The target is the endoribonuclease YbeY from Alphaproteobacteria, and the binder is a minibinder of 64 residues.

Target sequence: MLDIDISLEAGDWGDESALLAIARAAAEATLEQFDFADDQASELSLLFTDDAHIQALNAQWRSKDKPTNVLSFPAFDIGSEEELPPMLGDIVLARETILREAALENKPLEHHLTHLIVHGLLHLLGFDHETEDEAEEMEALERVVLAKLAIPDPYD

Starting binder sequence: RREEFYRWLEPLIDAAAALGDEEKLSYILAVYNDPNVDDRDAALVERLARFRRELIKEVVRQSR

The predicted pose of the binder on its target:
Amino acid sequence: MLDIDISLEAGDWGDESALLAIARAAAEATLEQFDFADDQASELSLLFTDDAHIQALNAQWRSKDKPTNVLSFPAFDIGSEEELPPMLGDIVLARETILREAALENKPLEHHLTHLIVHGLLHLLGFDHETEDEAEEMEALERVVLAKLAIPDPYD
Amino acid sequence: RREEFYRWLEPLIDAAAALGDEEKLSYILAVYNDPNVDDRDAALVERLARFRRELIKEVVRQSR
């Protein structure tokens, strides 16, 4: 059972129930790629904000005083790979950057947002893209998840 | 492993200090300075992760 907590902190993100539907679809499709036990309760937090607020977070937590599209804050890994942690962590999303990226790539905002949530969720599950092998593995998972959601391959 | 846990706490300490959140700072420092802390304690990790979520929201509210 995954509990999804949505916080609308800044920016005009529209209807919260629509955001929850996007987040739940992304999370369910992502978790289907793994063999987690059904009897576990876990929590995912999404914080929807804007460029200015994510820049403040980026400066505080990453020492980078600039906006970014998404920040992920995984829970500390207690070493249980077959069980979902009680809290997966937090994903923070910046409206202006995400809108700009969707427009530049000529894709629906919903598709781009879904991709970024899948991307952030894989980070919370321990994936990274610091090496070419890690990036290829992570991107392959993203393609599989997005295909299940009928979203075109973002790396085409 | 234990070094990774303390390193994970350091940004929380920094954020709590920068925000002047003395209650969270005191709690996180007590954990950070405990040589016998159990870094596999799921309840402890969850509580610290919830503190981090609250600190994240505080940064957002103070960034105006």

Every structure and every effect on binding described here is computed; plausible as they may look, none has been measured.

What happens when the binder's third helix takes four replacements at once: leucine in place of Ala42, glutamate in place of Arg52, valine in place of Ile56 and asparagine in place of Val60? In the starting design, our first reference, Arg52 forms a salt bridge with the target's Asp90 and hydrogen-bonds to the backbone of its Phe73 and Pro74. Ile56 packs among the target's Leu57, Trp61, Phe73 and Asp90, Val60 lies against Glu9, His53 and Leu57, and Ala42 only grazes Ile78. The variant scores far below the reference, which stays. Its modelled pose is too uncertain to read new contacts from. Glutamate at 52 would probably repel Asp90, but the four replacements can't be separated.

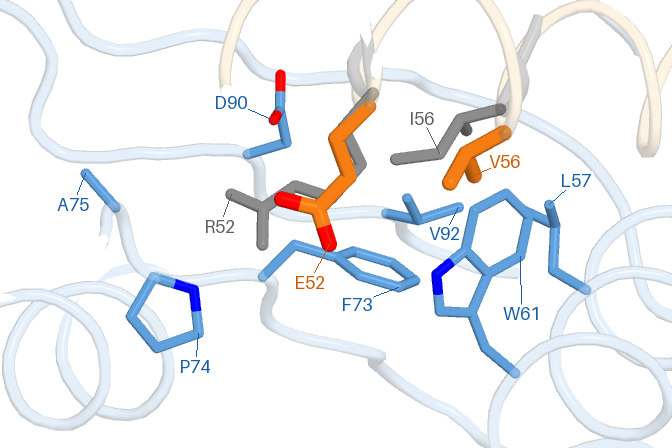
Glutamate in place of Arg52 and valine in place of Ile56 (old side chains gray, new ones orange), laid onto the earlier pose near the target's Trp61, Phe73 and Asp90 (blue). In every panel, a dashed line is a polar contact in that particular model; a bond that most other predictions lack is treated as absent in the text.

Can the edges of the interface become greasier? Take isoleucine in place of Arg1, methionine in place of Val45 and isoleucine in place of Ser63. Arg1, in the leading loop, packs on the target's Phe76 and Ile78 and hydrogen-bonds to the backbone of Asp77; Val45 packs on the same Phe76 and Ile78; Ser63 sits near His53 and Ala56. Predicted binding is about the same, so the reference stays. Ile1 loses its contacts, Met45 keeps only Phe76, and the binder's Glu4 lets go of Phe76, while Ile63 now packs on His53. Perhaps that gain offsets some of the losses.

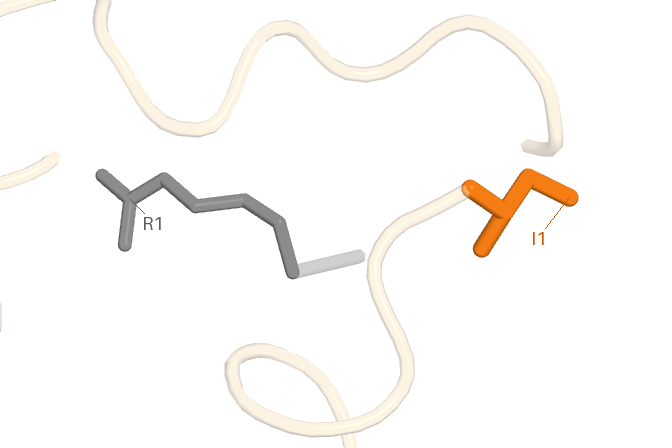
Isoleucine in place of Arg1, with the old binder laid onto the new pose; no target residue is close enough to be drawn.

Could an aromatic ring do the work of Arg52? This variant has tyrosine there, plus histidine in place of Asp14, a first-helix residue near the target's Gln60. Arg52 still holds Asp90 and the backbone of Phe73 and Pro74 in the reference. The variant is predicted to bind far more weakly and is dropped. Again the pose is too unsure to show contacts. Tyrosine has a single hydroxyl where arginine has several hydrogen-bonding groups, which may be part of the loss, though the histidine came with it.

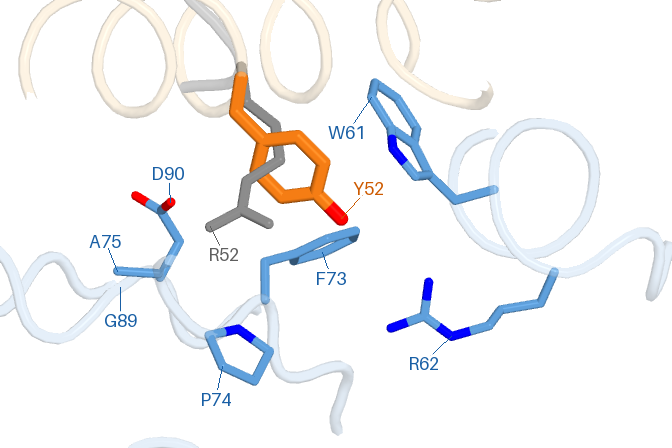
Tyrosine in place of Arg52, laid onto the earlier pose near the target's Trp61, Phe73, Pro74 and Asp90.

Does it matter which positive residue sits at 57? Lys57, on the third helix, hydrogen-bonds to the target's Ser7 and packs on Leu47. Put arginine in place of Lys57, alone, and the modelled interaction is essentially unchanged; the reference stays. Arg57 makes a salt bridge with the target's Asp5 but gives up the Ser7 and Leu47 contacts. The likely reading is an even trade, with the positive charge kept.

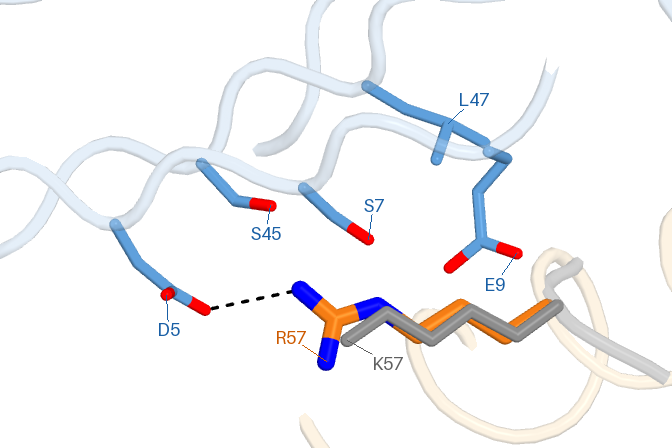
Arginine in place of Lys57, near the target's Asp5, Ser7 and Leu47.

What if the changes spread over both long helices and the leading loop? The variant has glutamate in place of Arg1, tyrosine in place of Phe5, tyrosine in place of Ala18 and lysine in place of Arg50. Phe5 packs on the target's Phe76, Ala18 lies near Gln60, and Arg50 pairs with Glu43 and packs on Met87; Arg1 has the contacts already described. Predicted binding is weaker, and the reference holds. No trustworthy pose shows why. A negative charge at position 1, close to the target's Asp77, may hurt, but nothing isolates it.

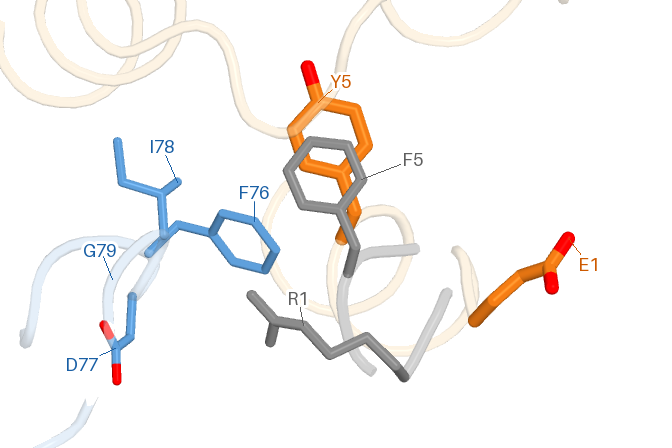
Glutamate in place of Arg1 and tyrosine in place of Phe5, near the target's Phe76, Asp77 and Ile78.

How much side chain does position 59 need? Val59, on the third helix, packs on the target's Ala56, Leu57 and Trp61. Here glycine replaces it, together with glutamate in place of Arg1, lysine in place of Ala15, which packs on Gln60 and Trp61, and histidine in place of Arg53, which pairs with Glu43 and Asp90 and packs on Ser45. The variant scores far below the reference and is set aside, its pose unreliable. Glycine leaves nothing to cover Trp61, a plausible contributor among four.

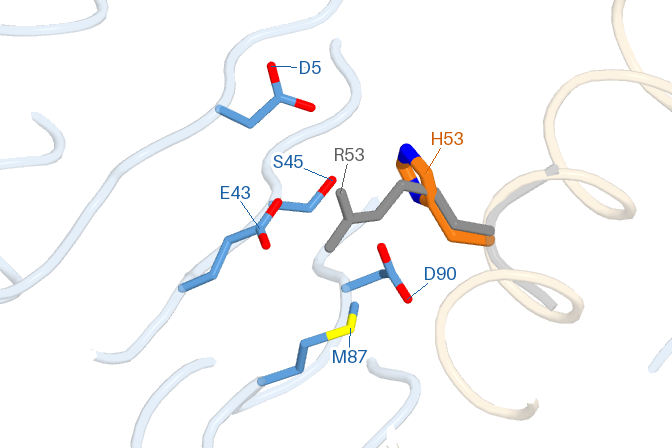
Histidine in place of Arg53, laid onto the earlier pose near the target's Asp5, Glu43, Ser45 and Asp90.

And a residue that touches nothing? Ala30, on the second helix, has no steady contact with the target. With arginine in place of Ala30, predicted binding barely moves, and the reference stays. Arg30 finds no partner either, so the flat result is probably just distance.

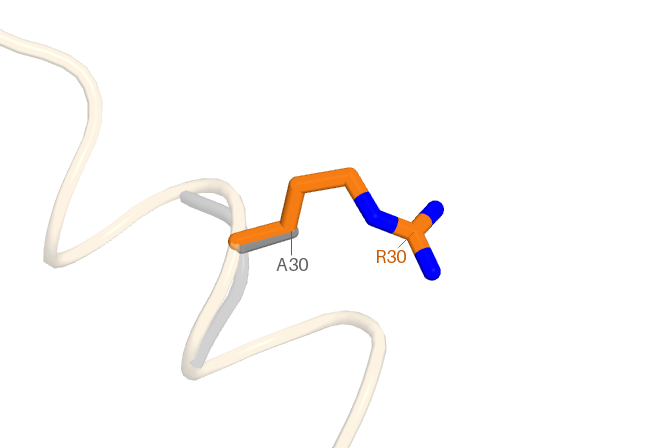
Arginine in place of Ala30; no target residue is close enough to be drawn.

Does Glu46 suit its surroundings? It packs on the target's Met87 from the third helix, beside Val45, which covers Phe76 and Ile78. Try valine in place of Glu46, isoleucine in place of Val45 and alanine in place of Asp14. The variant is predicted to bind more tightly and becomes the reference. Val46 now packs on Phe76, Pro86 and Met87. Ile45 keeps Phe76 but loses Ile78, and Arg1 loses all its contacts. Glu4 ends up near Asp77, a like charge. An uncharged side chain probably suits this nonpolar patch better than glutamate, though the three changes share the credit.

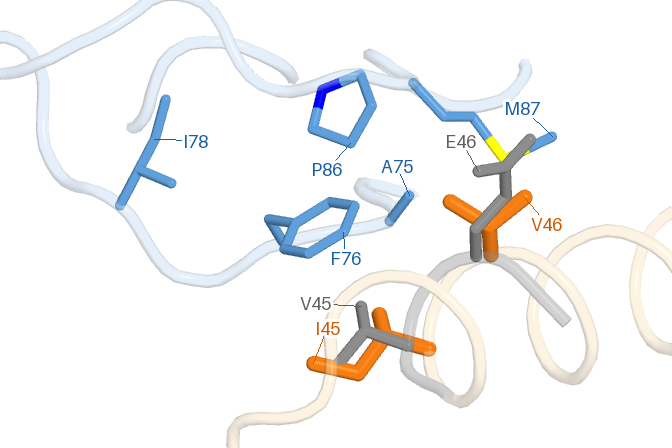
Valine in place of Glu46 and isoleucine in place of Val45, near the target's Phe76, Ile78, Pro86 and Met87.

If glycine is a doubtful choice at 59, what about something polar? Glutamine in place of Val59 is the only replacement, giving up a side chain that packs on the target's Ala56, Leu57 and Trp61. The modelled interaction gets far stronger, and this variant is the new reference. Gln59 hydrogen-bonds to Trp61 and to the backbone of Ala56 while still packing on Leu57 and Gln60. Elsewhere, Pro11 and Leu12 pack on Trp61 and Lys57 pairs with Asp5. Glutamine probably gains by adding hydrogen bonds without giving up all the packing.

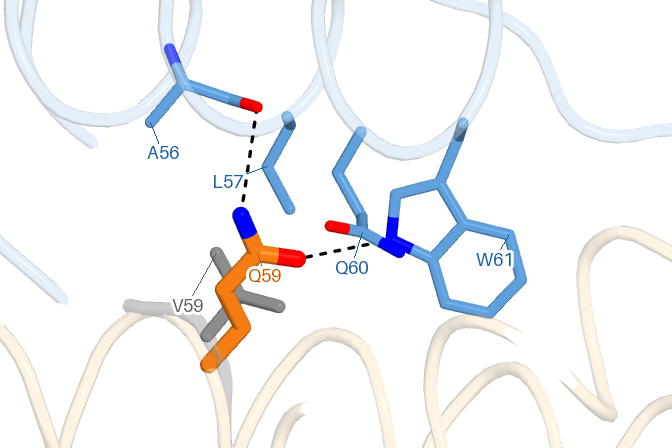
Glutamine in place of Val59, near the target's Ala56, Leu57, Gln60 and Trp61.

Must position 52 carry a charge? In the present reference Arg52 packs on the target's Trp61 and Phe73 and hydrogen-bonds to the backbone of Phe73 and Pro74. The variant puts glutamine there and tyrosine in place of Asp39, a loop residue with no steady contact. It scores above the reference and replaces it. Gln52 hydrogen-bonds to Asp90 and the backbone of Phe73 and packs on Trp61, while Tyr39 packs on Phe76. Trp8 also gains a hydrogen bond to the backbone of Pro74. Glutamine's amide seems able to serve these polar partners without a charge; how much Tyr39 adds is unknown.

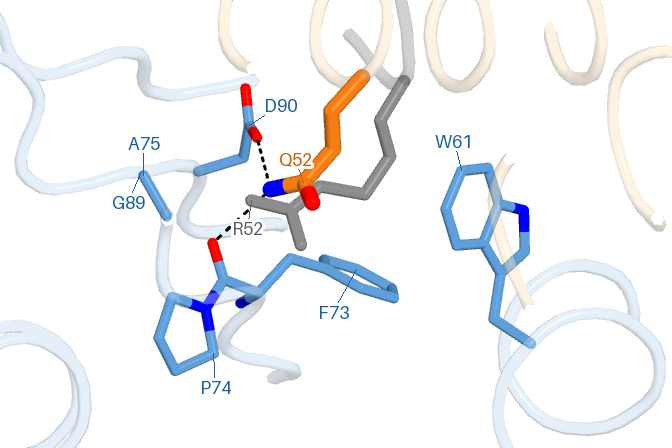
Glutamine in place of Arg52, near the target's Trp61, Phe73, Pro74 and Asp90.

Is arginine at 57 worth a second look in this new setting? Lys57 now pairs with the target's Asp5 and hydrogen-bonds to Ser7. Arginine replaces it, alongside threonine in place of Glu4, which lies near Phe76, asparagine in place of Asp21 and glutamate in place of Ala42, neither of which has a steady contact. Predicted binding is stronger, and the variant is carried forward. Arg57 bonds to Asp5 by charge and through its backbone, hydrogen-bonds to Ser45, and packs on Ser7 and Leu47. Thr4 packs on Phe76 and Glu42 on Pro86. Arginine's larger charged group may explain the wider reach, but the gain belongs to the set.

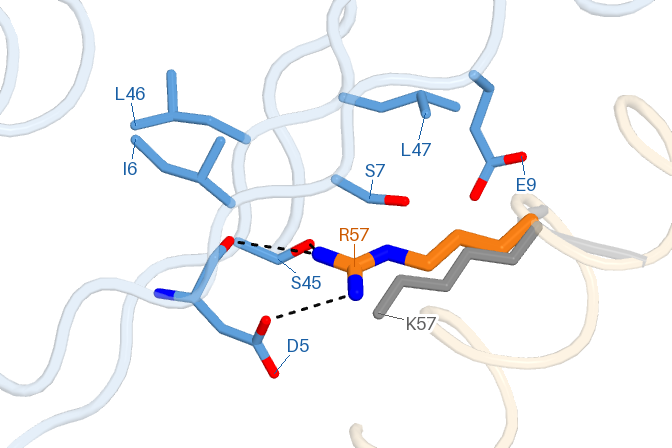
Arginine in place of Lys57, near the target's Asp5, Ser7, Ser45 and Leu47.

Would more bulk and less charge help the third helix? Consider tryptophan in place of Ile56, valine in place of Arg57, valine in place of Arg40, which packs on the target's Ile78, and glutamine in place of Arg64, which packs on Glu9 and hydrogen-bonds to its backbone. Ile56 still sits among Leu57, Trp61, Phe73 and Asp90. The variant is predicted to bind far more weakly, so the reference remains. Trp56 keeps those neighbours and adds Leu47, but Val57 touches only Glu9. Losing the charge opposite Asp5 is a likely cost, within a group of four.

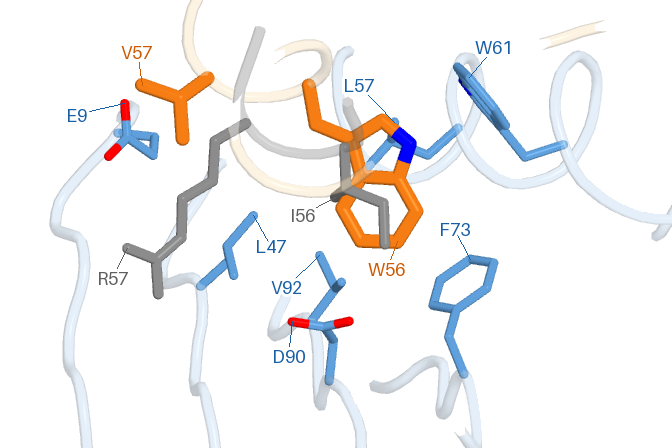
Tryptophan in place of Ile56 and valine in place of Arg57, near the target's Glu9, Leu47, Trp61 and Phe73.

Is any positive charge good enough at 53? Arg53 pairs with the target's Asp5 and Glu43 and packs on Ser45. Lysine replaces it, with lysine in place of Tyr39, which packs on Phe76, and isoleucine in place of Arg61, which pairs with Glu9. The variant falls far below the reference and goes no further. Lys53 keeps Asp5 and Ser45 but loses Glu43; Lys39 touches nothing steadily, and Ile61 only skims Glu9. Isoleucine cannot pair with an acid, one probable loss among several.

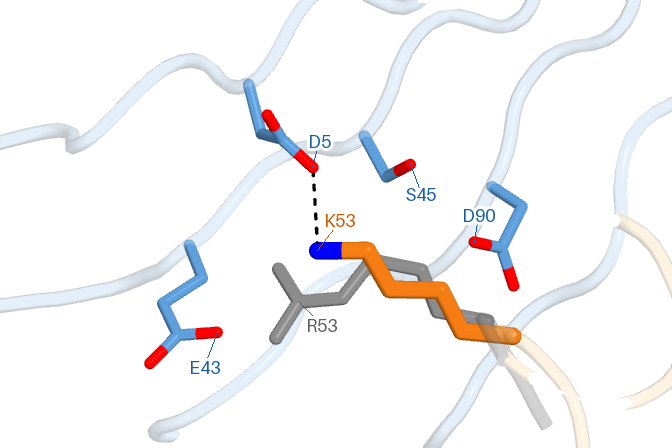
Lysine in place of Arg53, near the target's Asp5, Glu43, Ser45 and Asp90.

Can position 53 do without charge, as 52 does? The variant has glutamine in place of Arg53, alanine in place of Leu55, which packs on the target's Trp61, tyrosine in place of Phe5, which packs on Phe76, and phenylalanine in place of Arg61, the partner of Glu9. This combination is expected to hurt binding badly, and the reference stays. Gln53 hydrogen-bonds to Asp90 but loses Asp5 and Glu43. Ala55 and Tyr5 have no steady contact, and Phe61 packs on Glu9 without a salt bridge. Lost charge pairing probably matters, though lost packing could too.

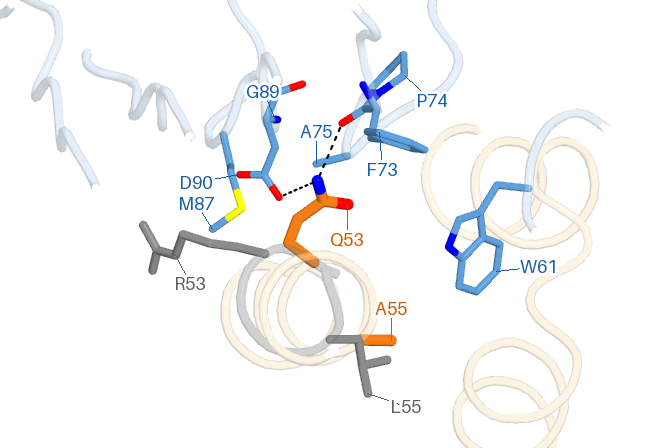
Glutamine in place of Arg53 and alanine in place of Leu55, near the target's Trp61, Phe73 and Asp90.

Does the loop need Arg40? It packs on the target's Ile78. Serine in place of Arg40, on its own, leaves predicted binding about where it was, and the reference is kept. Ser40 is left with only a marginal contact to Ile78. The arginine's packing there probably contributes little.

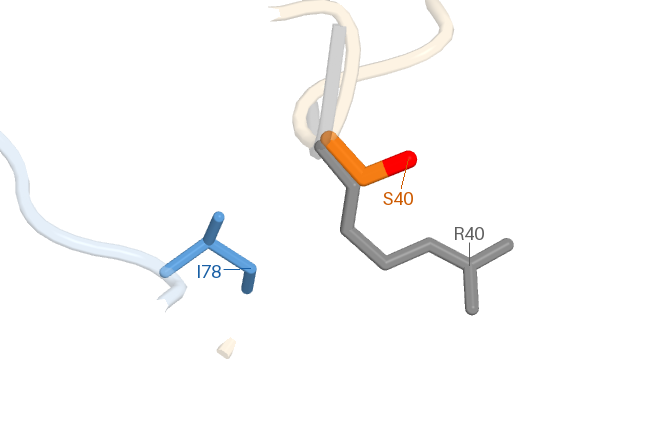
Serine in place of Arg40, near the target's Ile78.

Could another polar side chain match Gln59? Histidine takes its place, with valine in place of Ile45, which packs on the target's Phe76 and Ile78. The variant is predicted to bind more weakly and is not adopted. His59 keeps the hydrogen bond to the backbone of Ala56 and packs on Ala56, Leu57 and Gln60, but no longer hydrogen-bonds to Trp61. Val45 retains both its contacts. The lost hydrogen bond is the likelier cause, though the pair was not separated.

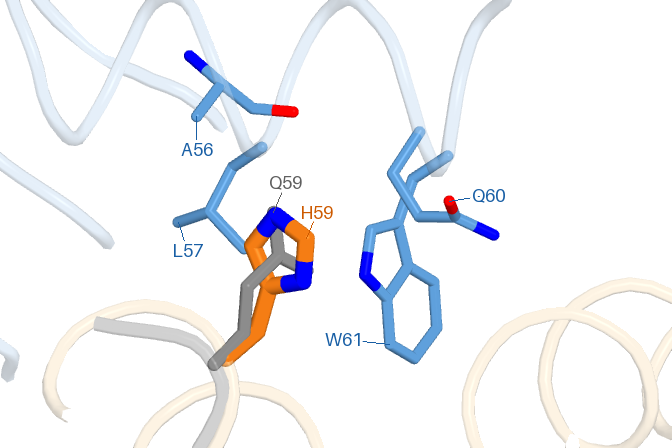
Histidine in place of Gln59, near the target's Ala56, Leu57, Gln60 and Trp61.

What can be trimmed away? Try alanine in place of Arg7, which has no steady contact, alanine in place of Pro11, which lies near the target's Trp61, and glycine in place of Ala49, which packs on Met87. The score hardly shifts, and the reference stands. Gly49 is only marginally in touch with Met87, and Val46 loses that residue too. These small side chains probably add little here.

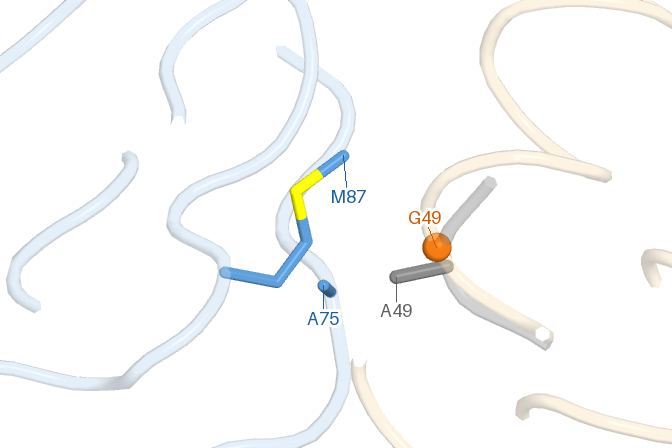
Glycine in place of Ala49, near the target's Ala75 and Met87.

Which design, then, comes out on top? It is the one with Thr4, Asn21, Glu42 and Arg57, built on the earlier gains at 14, 39, 45, 46, 52 and 59. It scores far above the starting design, and its modelled interface is confident.

Final binder sequence: RRETFYRWLEPLIAAAAALGNEEKLSYILAVYNDPNVDYRDEALIVRLARFQRELIREQVRQSR

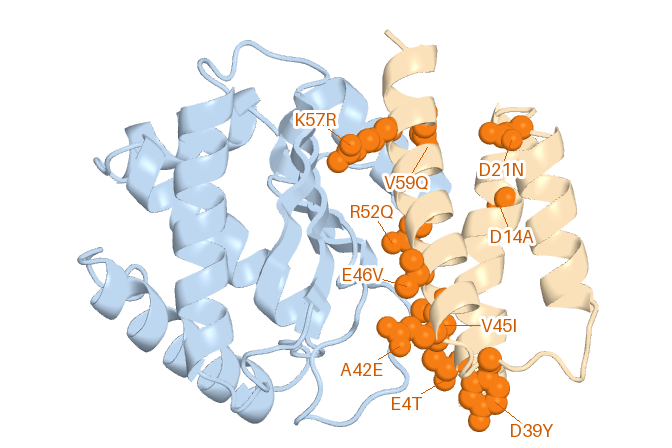
The whole final complex, target pale blue and binder pale orange, with the side chains that differ from the start as orange spheres.

What does this target want from a binder? The predictions favor a third helix that carries most of the interface. Position 59 has the clearest lesson: glutamine alone brings a large gain, while glycine and histidine appear only in losing groups. At 52, glutamine fits beside Asp90 and the backbone of Phe73; glutamate and tyrosine are best avoided, though each was tried in company. Facing Asp5 and Glu43, arginine looks best at 53, and a positive residue at 57, where lysine and arginine were equal in one setting. Arg61, facing Glu9, is also worth keeping.

Around Phe76, Ile78, Pro86 and Met87, the predictions favor nonpolar side chains at 45 and 46, with aromatic ones at 5, 8 and 39. Leu55 and Ile56 belong against Trp61, and both smaller and larger residues at 56 sat in losing groups. Position 30 is free to vary, as is 40 at least to serine. What to avoid, then, is acid facing acid, and stripping the charge or packing from several of these positions at once.